The target is a spore coat protein from Bacillaceae.

Target sequence: MERLPAIDLGLMSEHLAAHEGELCKLNMYFAIANSSQLKNILKLQSNVMYAHVLVMLALINPYHQQPVKLPSMDNTHSDQNVKHSTATKNDKWIATEAHTSAKSMANDNFISALMMQDQHVRDIHVEMALQQLKIQENYEDFLKNMGWTFVPYTTSEEQLNTYYHFQQLFNR

Starting nanobody (VHH) sequence: QLQLVESGGGLVQAGGSLRLSCTASGSADLMGWFRQGPGKEREFVAYILLEIDFTYYADSVKGRFTISRDNAKNTLYLQMNSLKSEDTAVYYCAAAEVIGLSSKVWGKGTRVTVSS

Co-folded model of the target and the binder:
Amino acid sequence: MERLPAIDLGLMSEHLAAHEGELCKLNMYFAIANSSQLKNILKLQSNVMYAHVLVMLALINPYHQQPVKLPSMDNTHSDQNVKHSTATKNDKWIATEAHTSAKSMANDNFISALMMQDQHVRDIHVEMALQQLKIQENYEDFLKNMGWTFVPYTTSEEQLNTYYHFQQLFNR
Amino acid sequence: QLQLVESGGGLVQAGGSLRLSCTASGSADLMGWFRQGPGKEREFVAYILLEIDFTYYADSVKGRFTISRDNAKNTLYLQMNSLKSEDTAVYYCAAAEVIGLSSKVWGKGTRVTVSS
């Protein structure tokens, strides 16, 4: 019978509510997305987040006696051969929103981990953040493959000016 | 229409082992095992999120039972070791989709009896 720090319970309650909303949103996105690659990422995120819900419920249950682990992202089963479905205008805004949302969820999990007092609860939330990081990388890759990313670059001169400023500051 | 067929139930002595099988006629991303003992409500035993290969167990069976699948076919297994009389139940295979939040589909069950 384990008691949680009150802040850990409160933060997980917030995260569980957020997962409910996100899972509903991902379901709507899956229904209207057309690209098979995008649908696969939405399905992956939904399954990972459902596992996050199960893990958080186990952490909250004072009578849960088994160690709690998150799924391994190295063992995910994705179909890498599905590339031929036509993307639509819905795919662009869905992928853009889902990408931003996954980044935000990664950040929220890291912030919560900084406030949590139980070491195991903290470690789990750091790993949840890293899993959302990997998910947002999948969305970013999809957006890049579709040509839907704008990435302006700096110049070598601007990089050198920044380098010399800080090089002089730290090396006298 | 997804159909689930369980097999492998039977009579076994306490401390023994038994492996249950569940063959699915199609795909699902959430599969698992439930059981219903005499005079009891159906209870969760184990399940697997197939897309990410994540397993989860009821506390009463953890360390004794292992859920797995056959990579070659749509077959789910439940390896039951160190069986106790309290494990006596009808075991049901279940499947659902996480995306779309579908209702669970149930098999017809397979009976396991653990004698002392």

All structures and all effects on binding described here come from computation, not from experiment.

The first mutant, Y56S, replaces a binder tyrosine that rests against target A58. It is disfavored by the calculation relative to the starting design, which remains the reference. No reliable pose emerges, but serine is plausibly too short to cover the surface that the ring reaches.

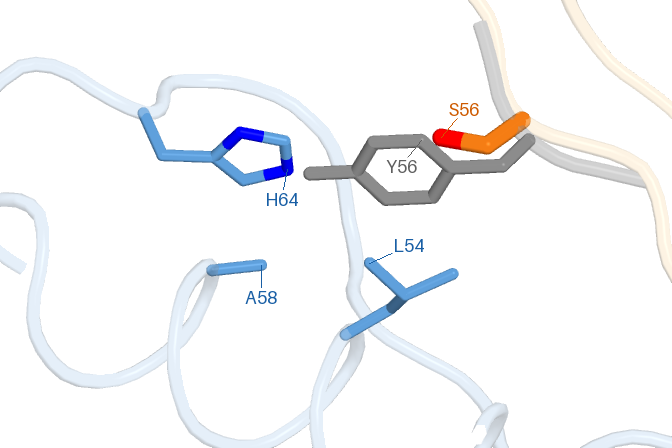
Y56S near target L54, A58 and H64, with the old side chain in gray, the new one in orange and target residues in blue. Here and below, any dashes link polar atoms that lie close in one sampled model; some don't hold up in repeat predictions, and the text doesn't count them.

G100D alters a glycine whose backbone hydrogen-bonds to target N27. The predicted effect is positive, and this mutant becomes the reference. The aspartate only grazes N27, so the benefit may be indirect. Binder I99 now makes a backbone hydrogen bond to N27, binder E97 forms a salt bridge with target K43, and binder Y56 bonds to the backbone of target L54. Hydrogen bonds to target Q66 are lost.

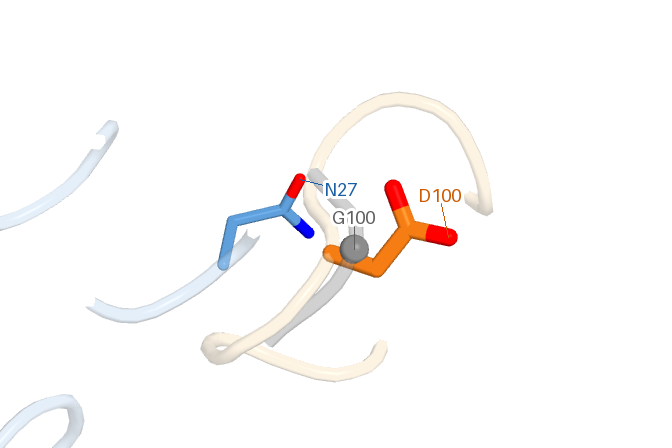
G100D beside target N27.

I52R changes an isoleucine lying against target N47, V48 and P71. The mutant is expected to be a much weaker binder and cannot be placed with confidence. A long, charged side chain is probably ill suited to the nonpolar surface of valine and proline.

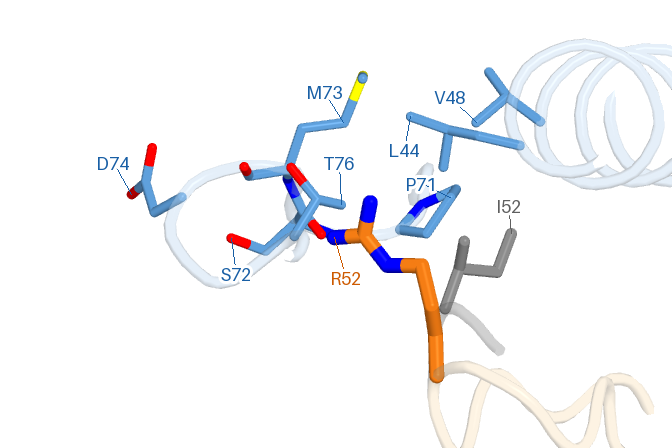
I52R, laid onto the reference pose, near target L44, V48 and P71.

In D53P/L101I, the original aspartate has no stable partner, while the leucine contacts target Y50. The calculation strongly disfavors the pair. With no dependable pose, the contacts offer no explanation, and neither change can be singled out.

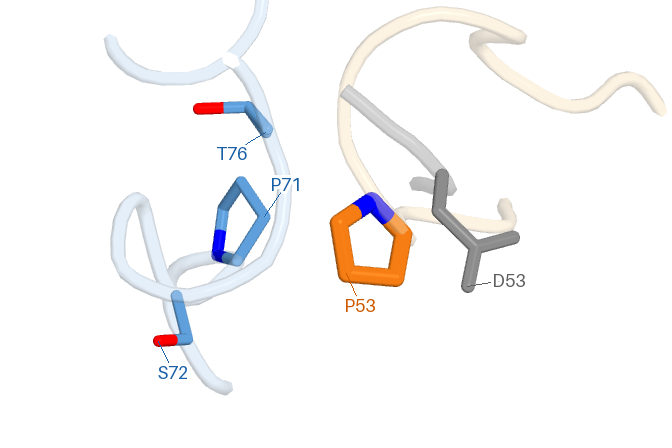
D53P near target P71, S72 and T76.

D29H replaces an aspartate that leans on target K43 and hydrogen-bonds to target N47. The predicted effect is large and negative, and the binding mode becomes uncertain. A small, negatively charged acceptor may fit between the lysine and asparagine better than a bulkier, mostly neutral ring.

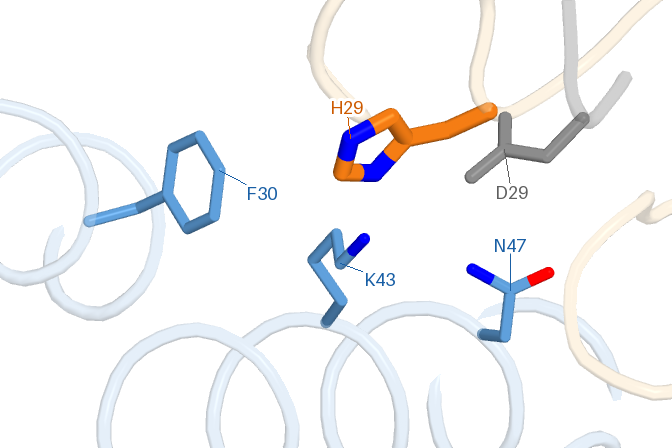
D29H with target F30, K43 and N47.

The next mutant is L50W/E51L/D53P/D100G. In the reference, binder L50 and D53 make no consistent contact, E51 meets target N47, and D100 brushes target N27. The combination is expected to be a weaker binder. The new W50, L51 and P53 all engage target H77, and L51 also lies against target K43, L44 and N47. However, binder F54 leaves target A51 and L70, and binder Y56 loses its hydrogen bond. These losses may outweigh the new contacts.

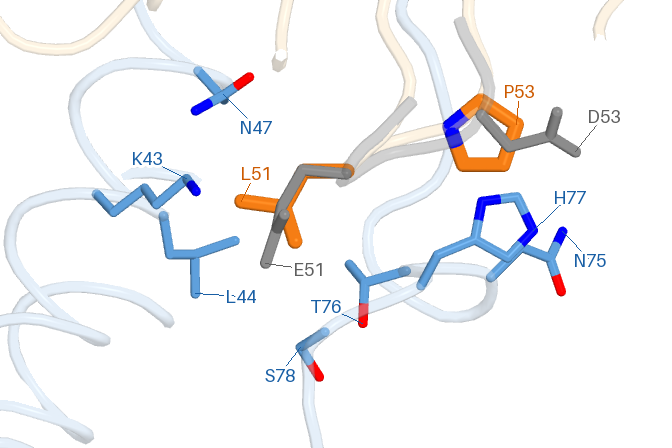
E51L and D53P near target K43, L44, N47, N75 and H77.

L50I/E51L changes the same noncontacting leucine and the glutamate next to target N47. It is favored by the calculation, and both changes are carried forward. Binder I50 still has no steady partner, whereas L51 reaches target K43 as well as N47. Leucine may pack well along the hydrocarbon stem of the lysine, although its effect is not separated from that of L50I.

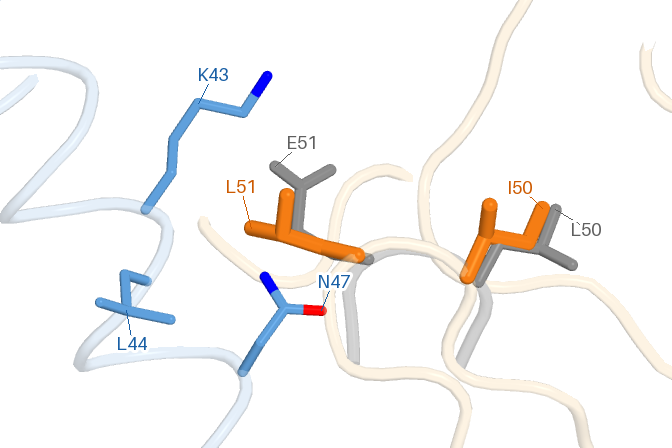
E51L and L50I with target K43, L44 and N47.

L51I/D100N alters that leucine, which touches target K43 and N47, and the aspartate at the edge of target N27. Here the predicted effect is negative. Both new residues keep the same partners, but binder I99 loses its backbone bond to N27 and its contact with K43. Even these conservative changes thus appear to unsettle a neighboring contact residue.

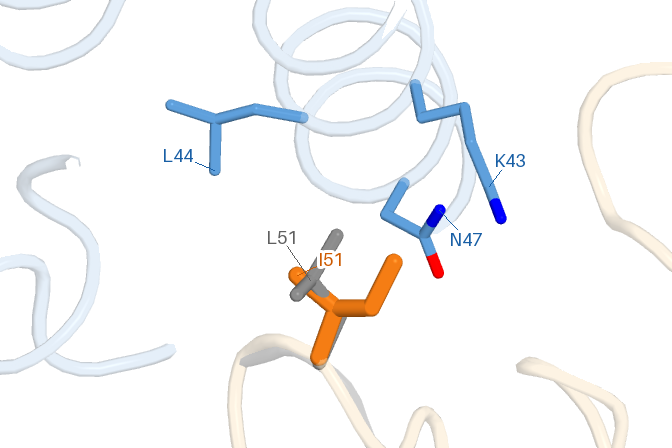
L51I with target K43, L44 and N47.

L51W/D100H places aromatic rings at the same positions, facing target K43 and N47 and target N27, respectively. It is strongly disfavored by the calculation. No credible pose is found, so crowding by the larger side chains is only a possibility.

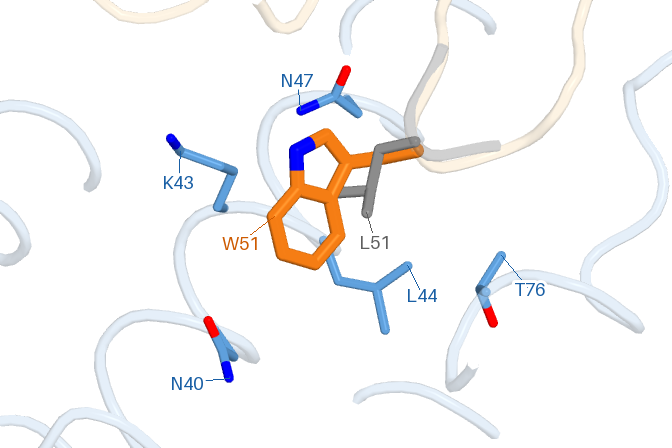
L51W among target N40, K43, L44, N47 and T76.

Y56N removes a tyrosine that now covers target L54 and A58 and hydrogen-bonds to the L54 backbone. A much weaker binder is expected. The asparagine makes no lasting contact, binder F54 loses target L70, and binder D59 loses its bond to target H64. Binder D29 trades its bond to target N47 for a salt bridge with K43. As with serine, a short polar residue seems unable to stand in for the ring.

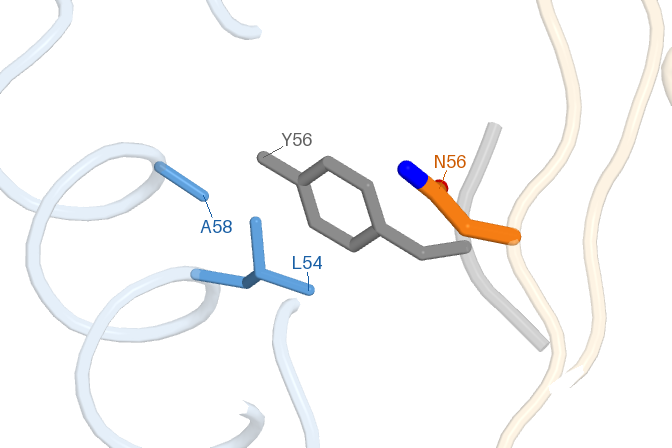
Y56N beside target L54 and A58.

Of the residues replaced in I50L/D53P/L101I/S102R, only L101 has a steady partner, target Y50. The predicted effect is positive, making this the reference, with binder position 50 back to leucine. I101 retains the Y50 contact, P53 and R102 lightly touch target P71 and C24, respectively, and binder K62 gains contact with target H64. Binder Y56 loses its hydrogen bond, which therefore seems dispensable. These contacts do not clearly explain the gain. Because D53P/L101I was strongly disfavored earlier, the result probably depends on S102R, on the E51L background, or on both.

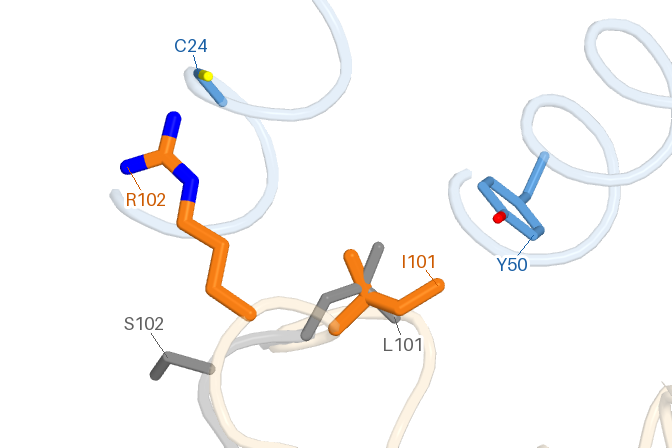
L101I and S102R with target C24 and Y50.

L51Y/I52H/Y56V/R102M spans much of the interface. Binder L51 contacts target N47, I52 sits on target N47, V48 and P71, Y56 rests on target L54, and R102 skims target C24. The calculation disfavors this mutant by a wide margin and yields no trustworthy pose. The result agrees with the earlier costs of replacing I52 or Y56, but cannot be assigned to one change.

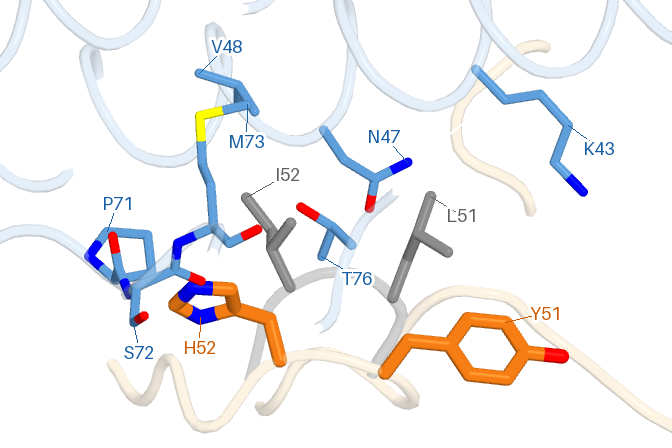
L51Y and I52H, laid onto the reference pose, near target K43, N47, V48 and P71.

In F54W/Y56M/I99M/D100Q, the original phenylalanine nestles among target A51, L54, V55, L70 and P71, and the isoleucine among target L26, N27, F30, K43 and S46. Binder Y56 touches target L54, and D100 grazes N27. The predicted effect is strongly negative. W54 keeps the phenylalanine's partners and adds a hydrogen bond to the backbone of target K69, but M56 shifts to target A58 and M99 no longer reaches L26. The flexible methionines may fit less snugly than the residues they replace.

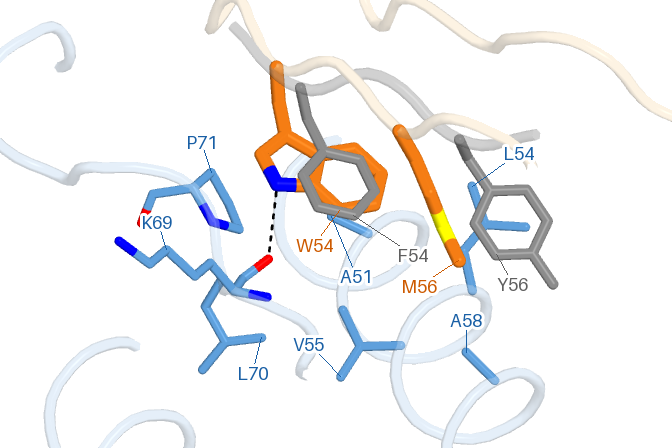
F54W and Y56M with target A51, L54, V55, A58, K69, L70 and P71.

A28S/P53D/E97D/D100G changes an alanine without stable contacts, the glutamate paired with target K43, and the residues that lightly touch target P71 and N27. This mutant is expected to bind much more weakly. G100 recovers its backbone bond to N27, but D97 forms no salt bridge. Aspartate, one methylene shorter than glutamate, may fail to reach the lysine, though the other changes could also contribute.

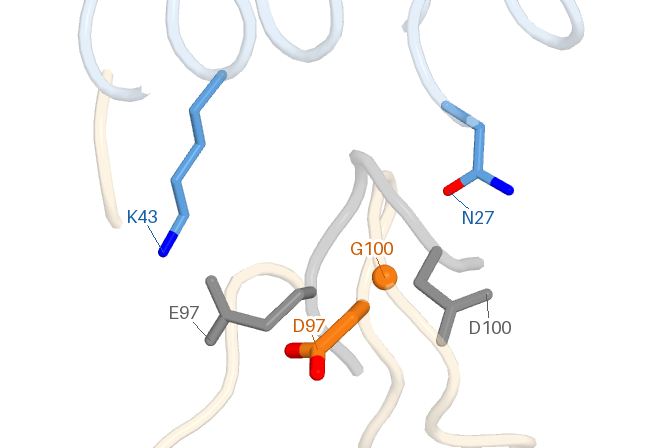
D100G and E97D with target N27 and K43.

D29R/L49S/P53S/R102Y replaces the aspartate bonded to target N47, a leucine against target A51, and the marginal contacts with target P71 and C24. It is heavily disfavored by the calculation, and its pose is unresolved. Arginine near target K43 could be repelled, and serine offers less nonpolar surface than leucine, but neither effect is isolated.

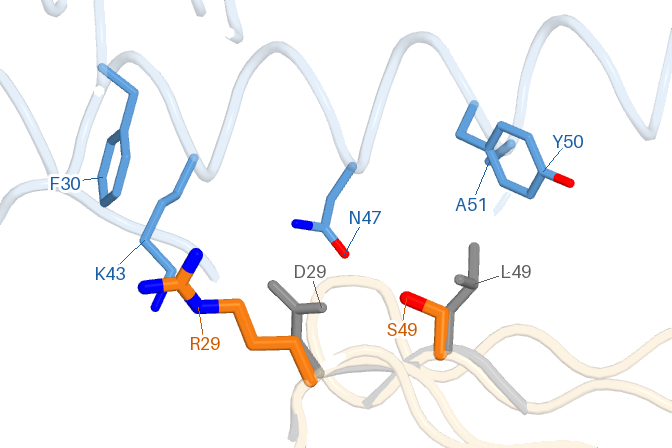
D29R and L49S, laid onto the reference pose, near target K43, N47, Y50 and A51.

Y56W/I101L exchanges the residues resting on target L54 and Y50, respectively. The predicted effect is negative. W56 covers target L54 and A58, but L101 scarcely reaches Y50. Binder Y47 also loses Y50, and binder F54 loses target L70. Looser packing nearby may cancel any benefit of the larger ring.

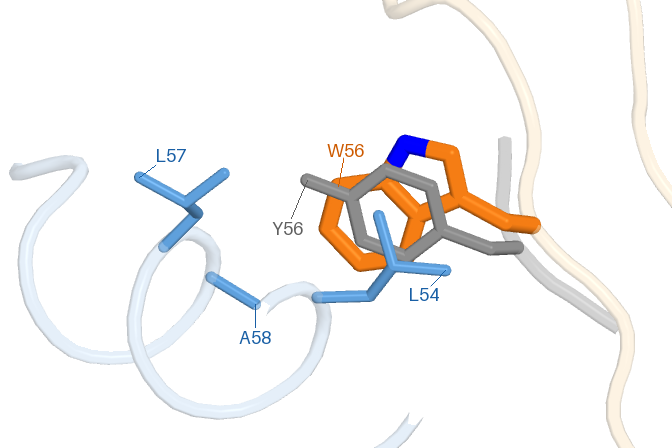
Y56W beside target L54, L57 and A58.

F54Y adds a hydroxyl to the ring surrounded by target A51, L54, V55, L70 and P71. The calculation disfavors it. The tyrosine keeps L54, V55 and P71 but loses A51 and L70, suggesting that the polar group displaces the ring within this hydrophobic patch.

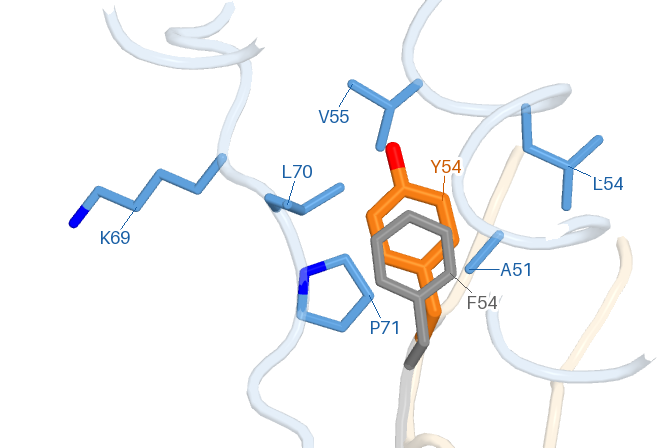
F54Y among target A51, L54, V55, K69, L70 and P71.

The best design overall is the reference established by I50L/D53P/L101I/S102R. It differs from the start by E51L/D53P/G100D/L101I/S102R and is expected to be a much stronger binder, with moderate confidence in the modelled interface.

Final sequence: QLQLVESGGGLVQAGGSLRLSCTASGSADLMGWFRQGPGKEREFVAYILLLIPFTYYADSVKGRFTISRDNAKNTLYLQMNSLKSEDTAVYYCAAAEVIDIRSKVWGKGTRVTVSS

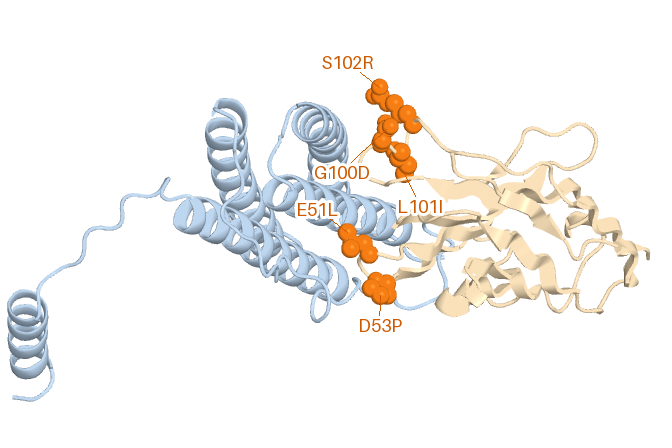
The final complex, with the target in pale blue, the binder in pale orange and side chains that differ from the start as orange spheres.

The predictions favor a binder that covers the target's helices and adjoining loop with closely fitting, largely nonpolar side chains. They prefer phenylalanine at binder position 54 for the patch around target V55, L70 and P71, isoleucine at 52 against target V48 and P71, and tyrosine at 56 over target L54. The best model also places binder L51 on target N47, V98 and I101 on target Y50, and I99 against target L26 and F30, with its backbone bonded to N27.

Among polar residues, the predictions favor binder D29 as a hydrogen-bond partner for target N47, and aspartate over glycine at 100. They probably also favor the full reach of binder E97 toward target K43. Binder P53, I101 and R102 are supported only as a group. The changes to avoid, by these calculations, are short polar residues at binder position 56, arginine at 52, a ring hydroxyl at 54 and loss of the carboxylate at 29, along with combinations that gain new contacts at the expense of packing around F54 and I99.